The target was a type II toxin-antitoxin system HicB family antitoxin from Lactobacillus.

Target sequence: MIGWMVAYIIMKNYPVIAKEYDDDGHYFVVTSPNVQGMVVEGDTLDEAIEEASYDIADWFEVKGKIENAVDPSDWYLEDDEKLAYVPVNLINFYKKYGEAEEQ

Starting minibinder sequence: MTEAQRRVARLARARGERFPDLYEAIKDLPFDTVEAVLRNYERGIRLIRRAFADSSPEEVEQAIDTLRLMIVDMLRILRRQ

All structures and binding outcomes described here were computed, and none was measured.

The first variant combined Arg13→Leu and Ala14→Gln in the binder's first helix, and it scored far below the starting design. Arg13 had formed a salt bridge with target Asp23 and a hydrogen bond with target Tyr27, while Ala14 rested against target Val29. The variant could not be placed reliably on the target. Lost polar contacts or crowding at position 14 could each have been responsible.

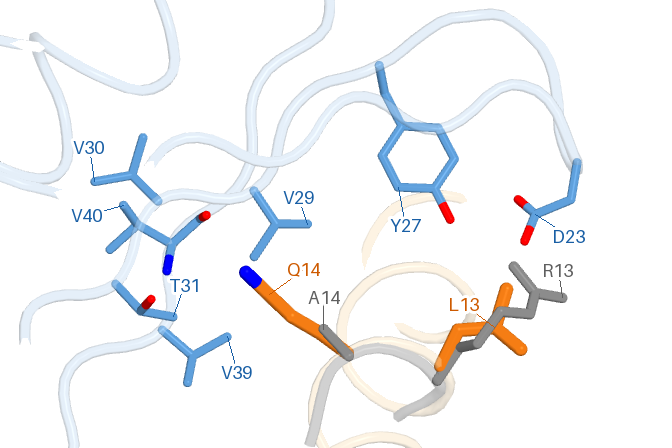
Arg13→Leu and Ala14→Gln laid onto the earlier pose, with old side chains gray, new ones orange, and target residues, including Asp23, Tyr27 and Val29, blue. Dashes in these pictures mark polar contacts in a single prediction; the text follows the consensus of the predictions, so the two can differ.

With Glu3→Arg and Arg15→Tyr, also in helix 1, predicted affinity increased. Glu3 had sat near the like-charged target Asp43, and arginine turned that pairing into a salt bridge. Tyr15 gave up a hydrogen bond to the backbone of target Gly37 but stayed against target Val39. The charge reversal offered a plausible explanation, although neither mutation was tested alone. This variant became the parent sequence.

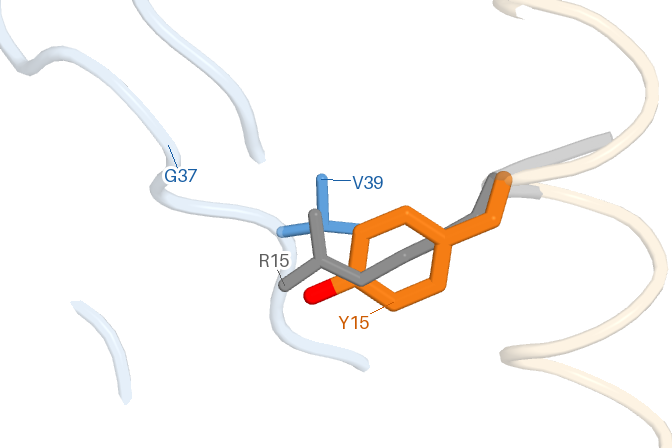
Arg15→Tyr beside target Gly37 and Val39.

Pairing Ala14→Val with Tyr15→Phe was predicted to be harmful. Val14 reached target Tyr21 as well as Val29, but Phe15 only grazed target Val39, and binder Arg3 lost its salt bridge to target Asp43. The added contact may have been too little to offset those losses.

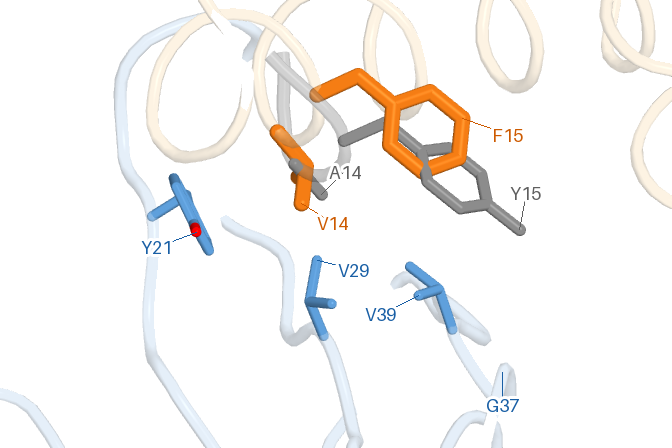
Ala14→Val and Tyr15→Phe with target Tyr21, Val29, Gly37 and Val39.

Tyr15→Met left computed binding about the same. Methionine made only marginal contact with target Val39, where tyrosine had packed, which suggested that a flexible nonpolar chain could stand in for the aromatic ring. The parent sequence kept Tyr15.

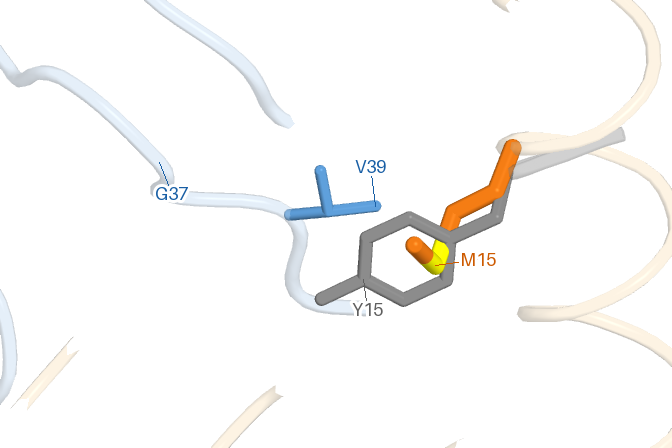
Tyr15→Met near target Gly37 and Val39.

In the binder's third helix, Arg49→Glu sent computed binding sharply down. Arg49 had engaged the target through a hydrogen bond to the Gln36 backbone, a salt bridge with Asp55 and packing against Trp59. No dependable pose emerged with glutamate, probably because it cannot donate that hydrogen bond and would be repelled by Asp55.

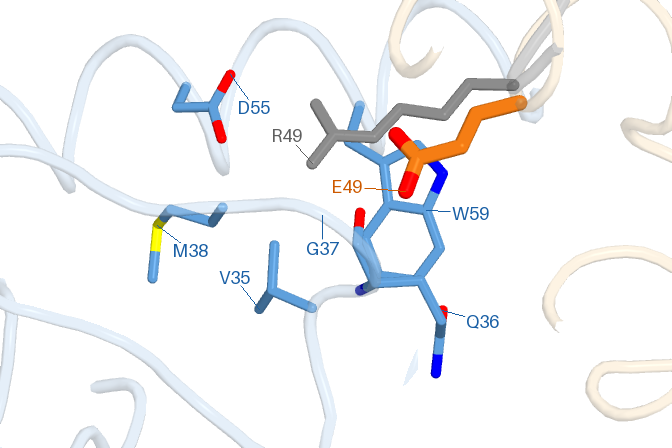
Arg49→Glu laid onto the earlier pose, near target Gln36, Asp55 and Trp59.

A variant carrying Arg3→Ala and the loop mutation Phe19→His scored below the parent sequence. Alanine removed the salt bridge to target Asp43, whereas position 19 had no lasting target contact with either side chain. This was consistent with a useful positive charge at position 3, though an effect of His19 on the binder's own fold could not be excluded.

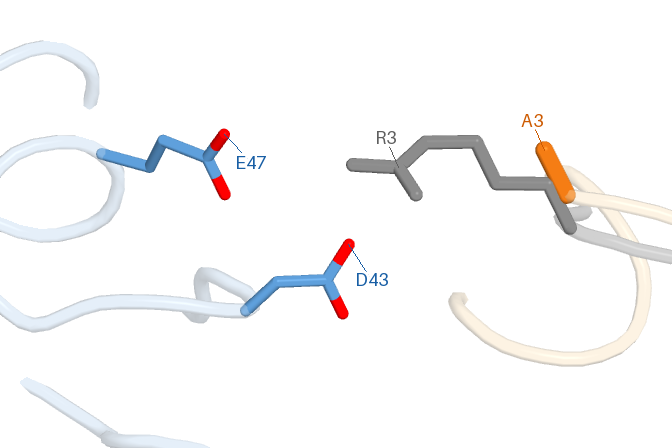
Arg3→Ala with target Asp43 and Glu47.

Leu11→Phe, in the middle of helix 1, was predicted to be severely damaging. Leucine had lain against Val39 and Glu41 on a target strand, and the variant's placement was uncertain. A larger, rigid ring may not have fitted between helix and strand.

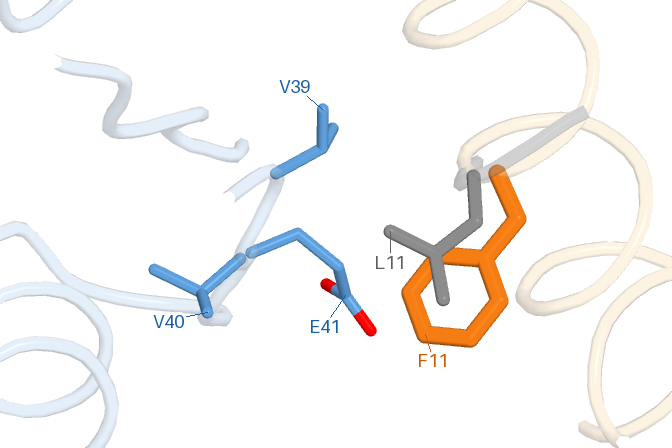
Leu11→Phe beside target Val39, Val40 and Glu41.

When Ala14→Leu was tried, predicted affinity decreased greatly. Alanine's methyl group had touched target Val29, and with leucine no convincing complex was found. Together with the glutamine and valine variants, this single mutation suggested that there was little room at position 14.

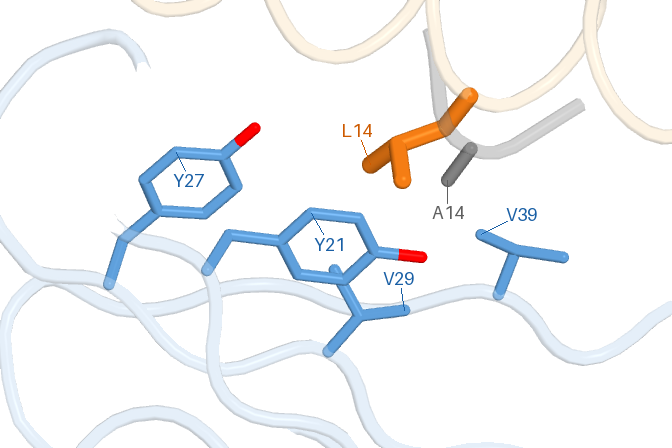
Ala14→Leu among target Tyr21, Tyr27, Val29 and Val39.

The helix 1 variant Arg10→Trp scored far below the parent sequence. Arg10 had formed salt bridges with target Asp24, Glu41 and Asp43, donated a hydrogen bond to the Asp24 backbone and leaned on target Tyr27. Tryptophan gave no trustworthy pose, presumably because a neutral ring could not satisfy this acidic cluster.

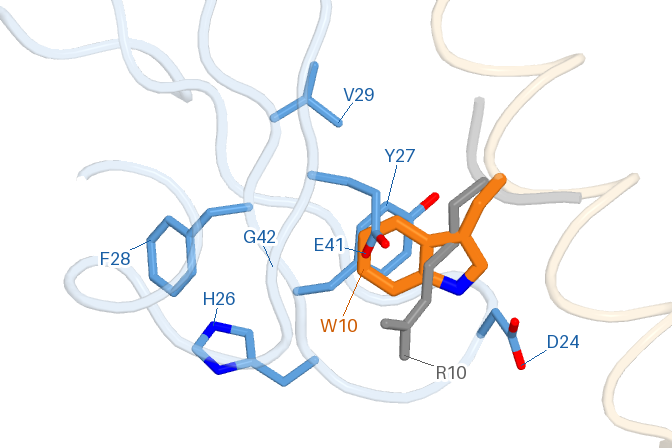
Arg10→Trp laid onto the earlier pose, near target Asp24, Tyr27 and Glu41.

With Arg39→Glu in the binder's third helix, computed binding went up. Neither side chain touched the target consistently, so direct contacts did not explain the gain. Elsewhere, binder Arg3 acquired a salt bridge to target Glu41, possibly an indirect effect. Glu39 was carried forward in the new parent sequence.

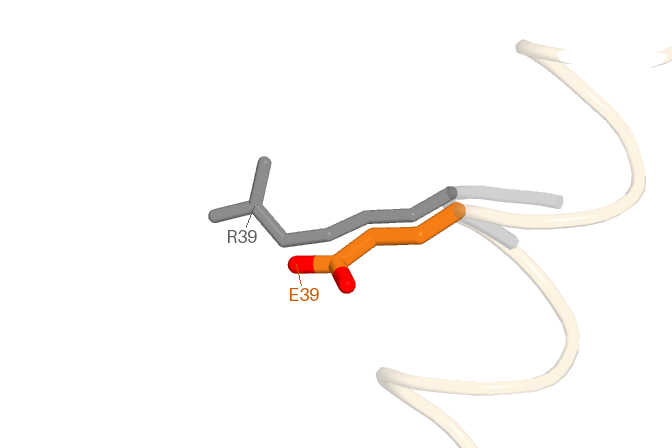
Arg39→Glu on the binder, with no target residue close enough to be drawn.

Tyr15→Ala was predicted to be very harmful. The packing against target Val39 disappeared, as did the salt bridge between binder Arg3 and target Glu41. Since methionine had been tolerated, position 15 appeared to need more nonpolar bulk than a methyl group could supply.

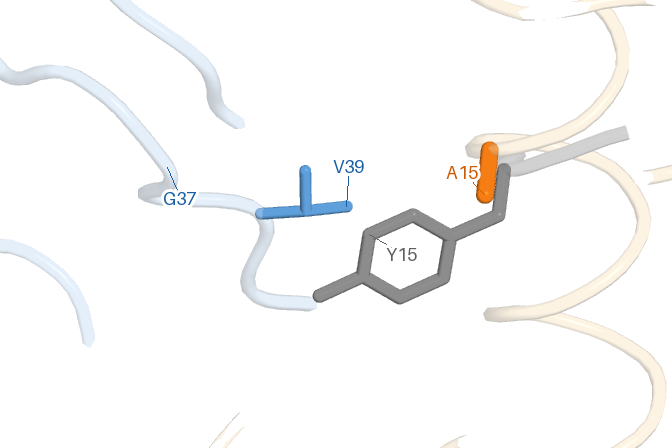
Tyr15→Ala with target Gly37 and Val39.

Combining Arg6→Leu with Arg10→Phe produced a large decrease in predicted affinity. Arg6 had rested on target Asp24, and Arg10 had bridged target Asp24, Glu41 and Asp43. The variant had no well-defined binding position. Nonpolar side chains probably suited this charged patch poorly, although their separate effects were unknown.

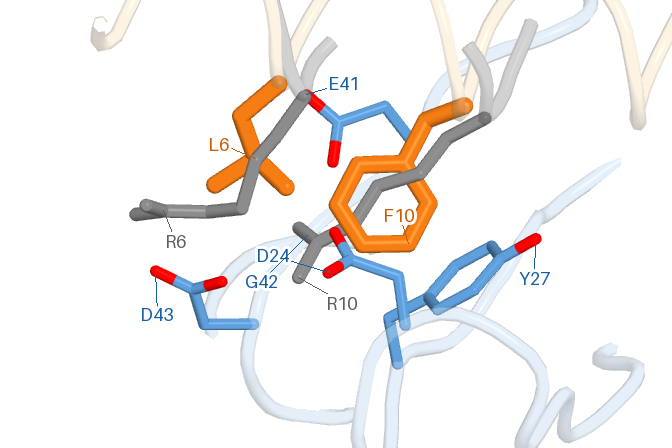
Arg6→Leu and Arg10→Phe laid onto the earlier pose, near target Asp24, Tyr27, Glu41 and Asp43.

For Arg10→Lys, computed binding went down steeply. Lysine kept the positive charge that had faced the target's acidic cluster, yet the complex could not be modelled with confidence. The site seemed to require arginine's flat guanidinium group, which can hydrogen-bond in several directions while lying against a ring such as target Tyr27.

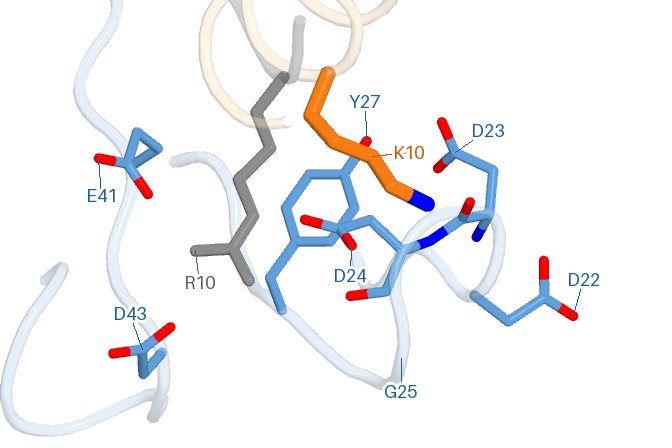
Arg10→Lys laid onto the earlier pose, near target Asp24, Tyr27, Glu41 and Asp43.

Leu11→Phe together with Arg18→Phe scored far below the parent sequence. Leu11 had contacted target Val39 and Glu41, and Arg18, at the end of helix 1, had hydrogen-bonded to target Tyr21. No reliable pose remained. Because Phe11 alone had already been predicted to be severely damaging, the result said little about position 18.

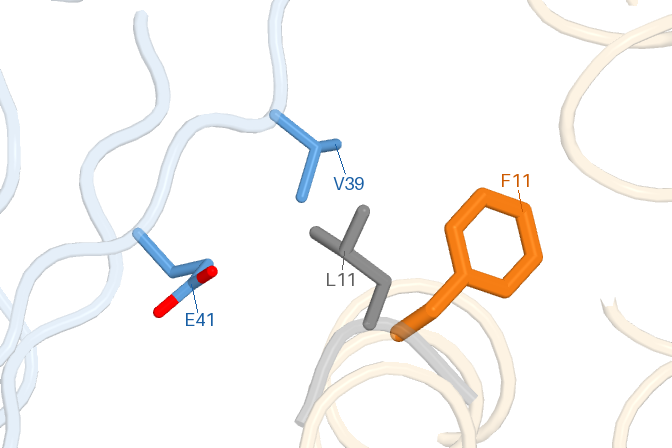
Leu11→Phe with target Val39 and Glu41.

Tyr15→Leu was predicted to be advantageous. Leucine preserved the contact with target Val39, and binder Leu11, a helical turn away, now also reached target Val40. A compact, branched side chain may have let the helix settle more closely along the strand. This variant became the parent sequence.

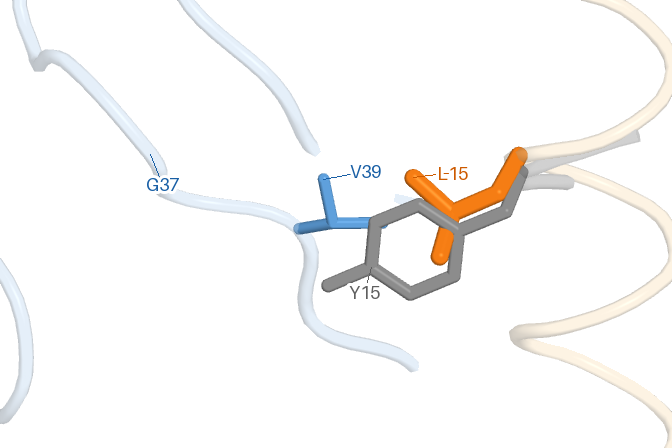
Tyr15→Leu beside target Gly37 and Val39.

With Leu15→Lys and Arg18→Lys, predicted affinity decreased sharply. Leu15 had packed against target Val39, while Arg18 had merely brushed target Thr31, and the variant's pose was unresolved. Putting a charge on the nonpolar contact was a plausible cost, but arginine had occupied position 15 in the starting complex, and Lys18 could also have contributed.

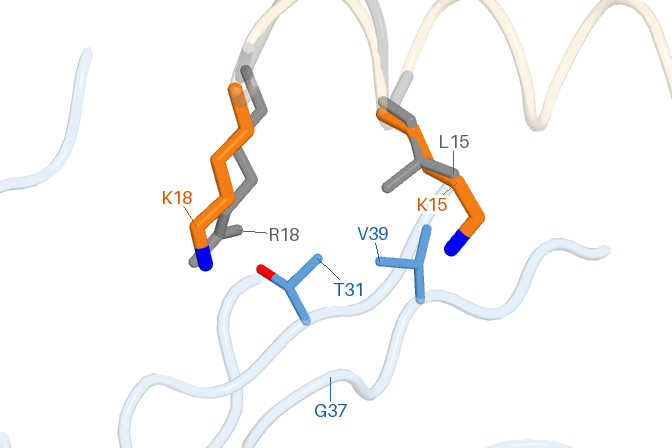
Leu15→Lys and Arg18→Lys near target Thr31, Gly37 and Val39.

Arg6→Tyr was predicted to be highly damaging. Arginine had lain against Asp24 in a target loop, and tyrosine found no stable partner. A long, positively charged side chain probably complemented that acidic loop even without a persistent salt bridge.

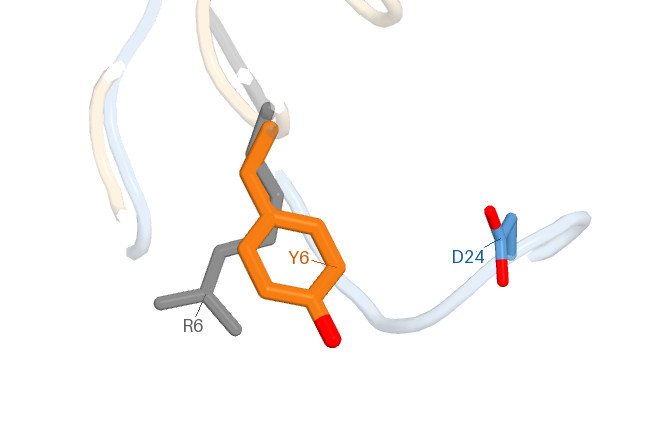
Arg6→Tyr beside target Asp24.

A variant with Arg7→Gln in helix 1 and Pro57→Thr in helix 4 scored far below the parent sequence. Local contacts changed little: position 7 still met target Glu41, and position 57 still skimmed target Gln36. Elsewhere, binder Arg13 and Arg46 gained salt bridges to target Asp24 and Asp58, respectively, and binder Tyr41 gained a hydrogen bond to the backbone of target Gly37. Packing was lost between binder Arg13 and target Tyr21, binder Ala53 and target Val62, and binder Val60 and target Trp59. That loss, or the removal of a positive charge beside target Glu41, may have outweighed the new polar contacts, but neither mutation could be singled out.

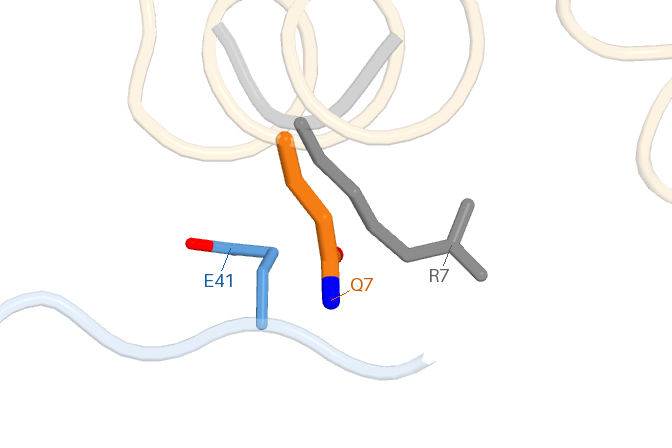
Arg7→Gln beside target Glu41.

The best design overall differed from the start by Glu3→Arg, Arg15→Leu and Arg39→Glu. It scored far above the starting design, and its interface was predicted with confidence.

Final sequence: MTRAQRRVARLARALGERFPDLYEAIKDLPFDTVEAVLENYERGIRLIRRAFADSSPEEVEQAIDTLRLMIVDMLRILRRQ

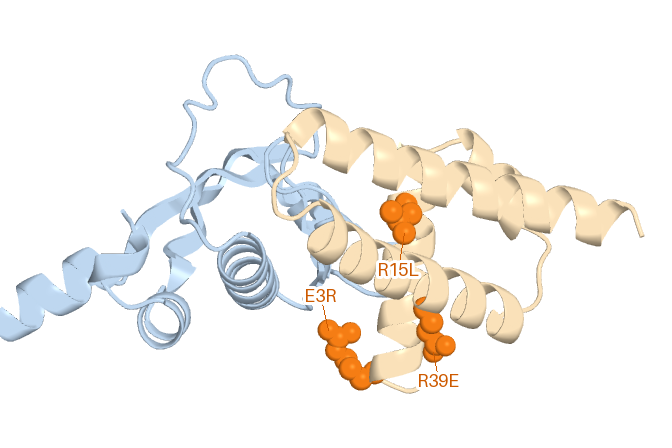
The whole final complex, with the target pale blue, the binder pale orange and side chains that differ from the start as orange spheres.

The predictions favored a binder whose first helix presented arginines to the target's acidic residues. Arg10, among target Asp24, Glu41 and Asp43, was the clearest requirement, since even lysine could not replace it. Arginine was also preferred at position 6, beside target Asp24. The case for Arg3 and Arg7 near target Glu41, and for Arg13 at target Asp23, rested on paired mutations and was less certain. Along the same helix, the preferred nonpolar residues were leucine at 11 against target Val39 to Glu41, a small alanine at 14 against target Val29, and leucine at 15 against target Val39.

Beyond that helix, the predictions favored Arg49 facing target Gln36, Asp55 and Trp59, and glutamate at binder position 39, outside the interface. Binder Glu17, Ile45, Ala53, Val60 and Ile64 also contacted the target but were never varied. The changes to avoid, by these predictions, were neutral replacements for the arginines facing the acidic patch, a negative charge at position 49, phenylalanine at 11, extra bulk at 14 and trimming position 15 to alanine.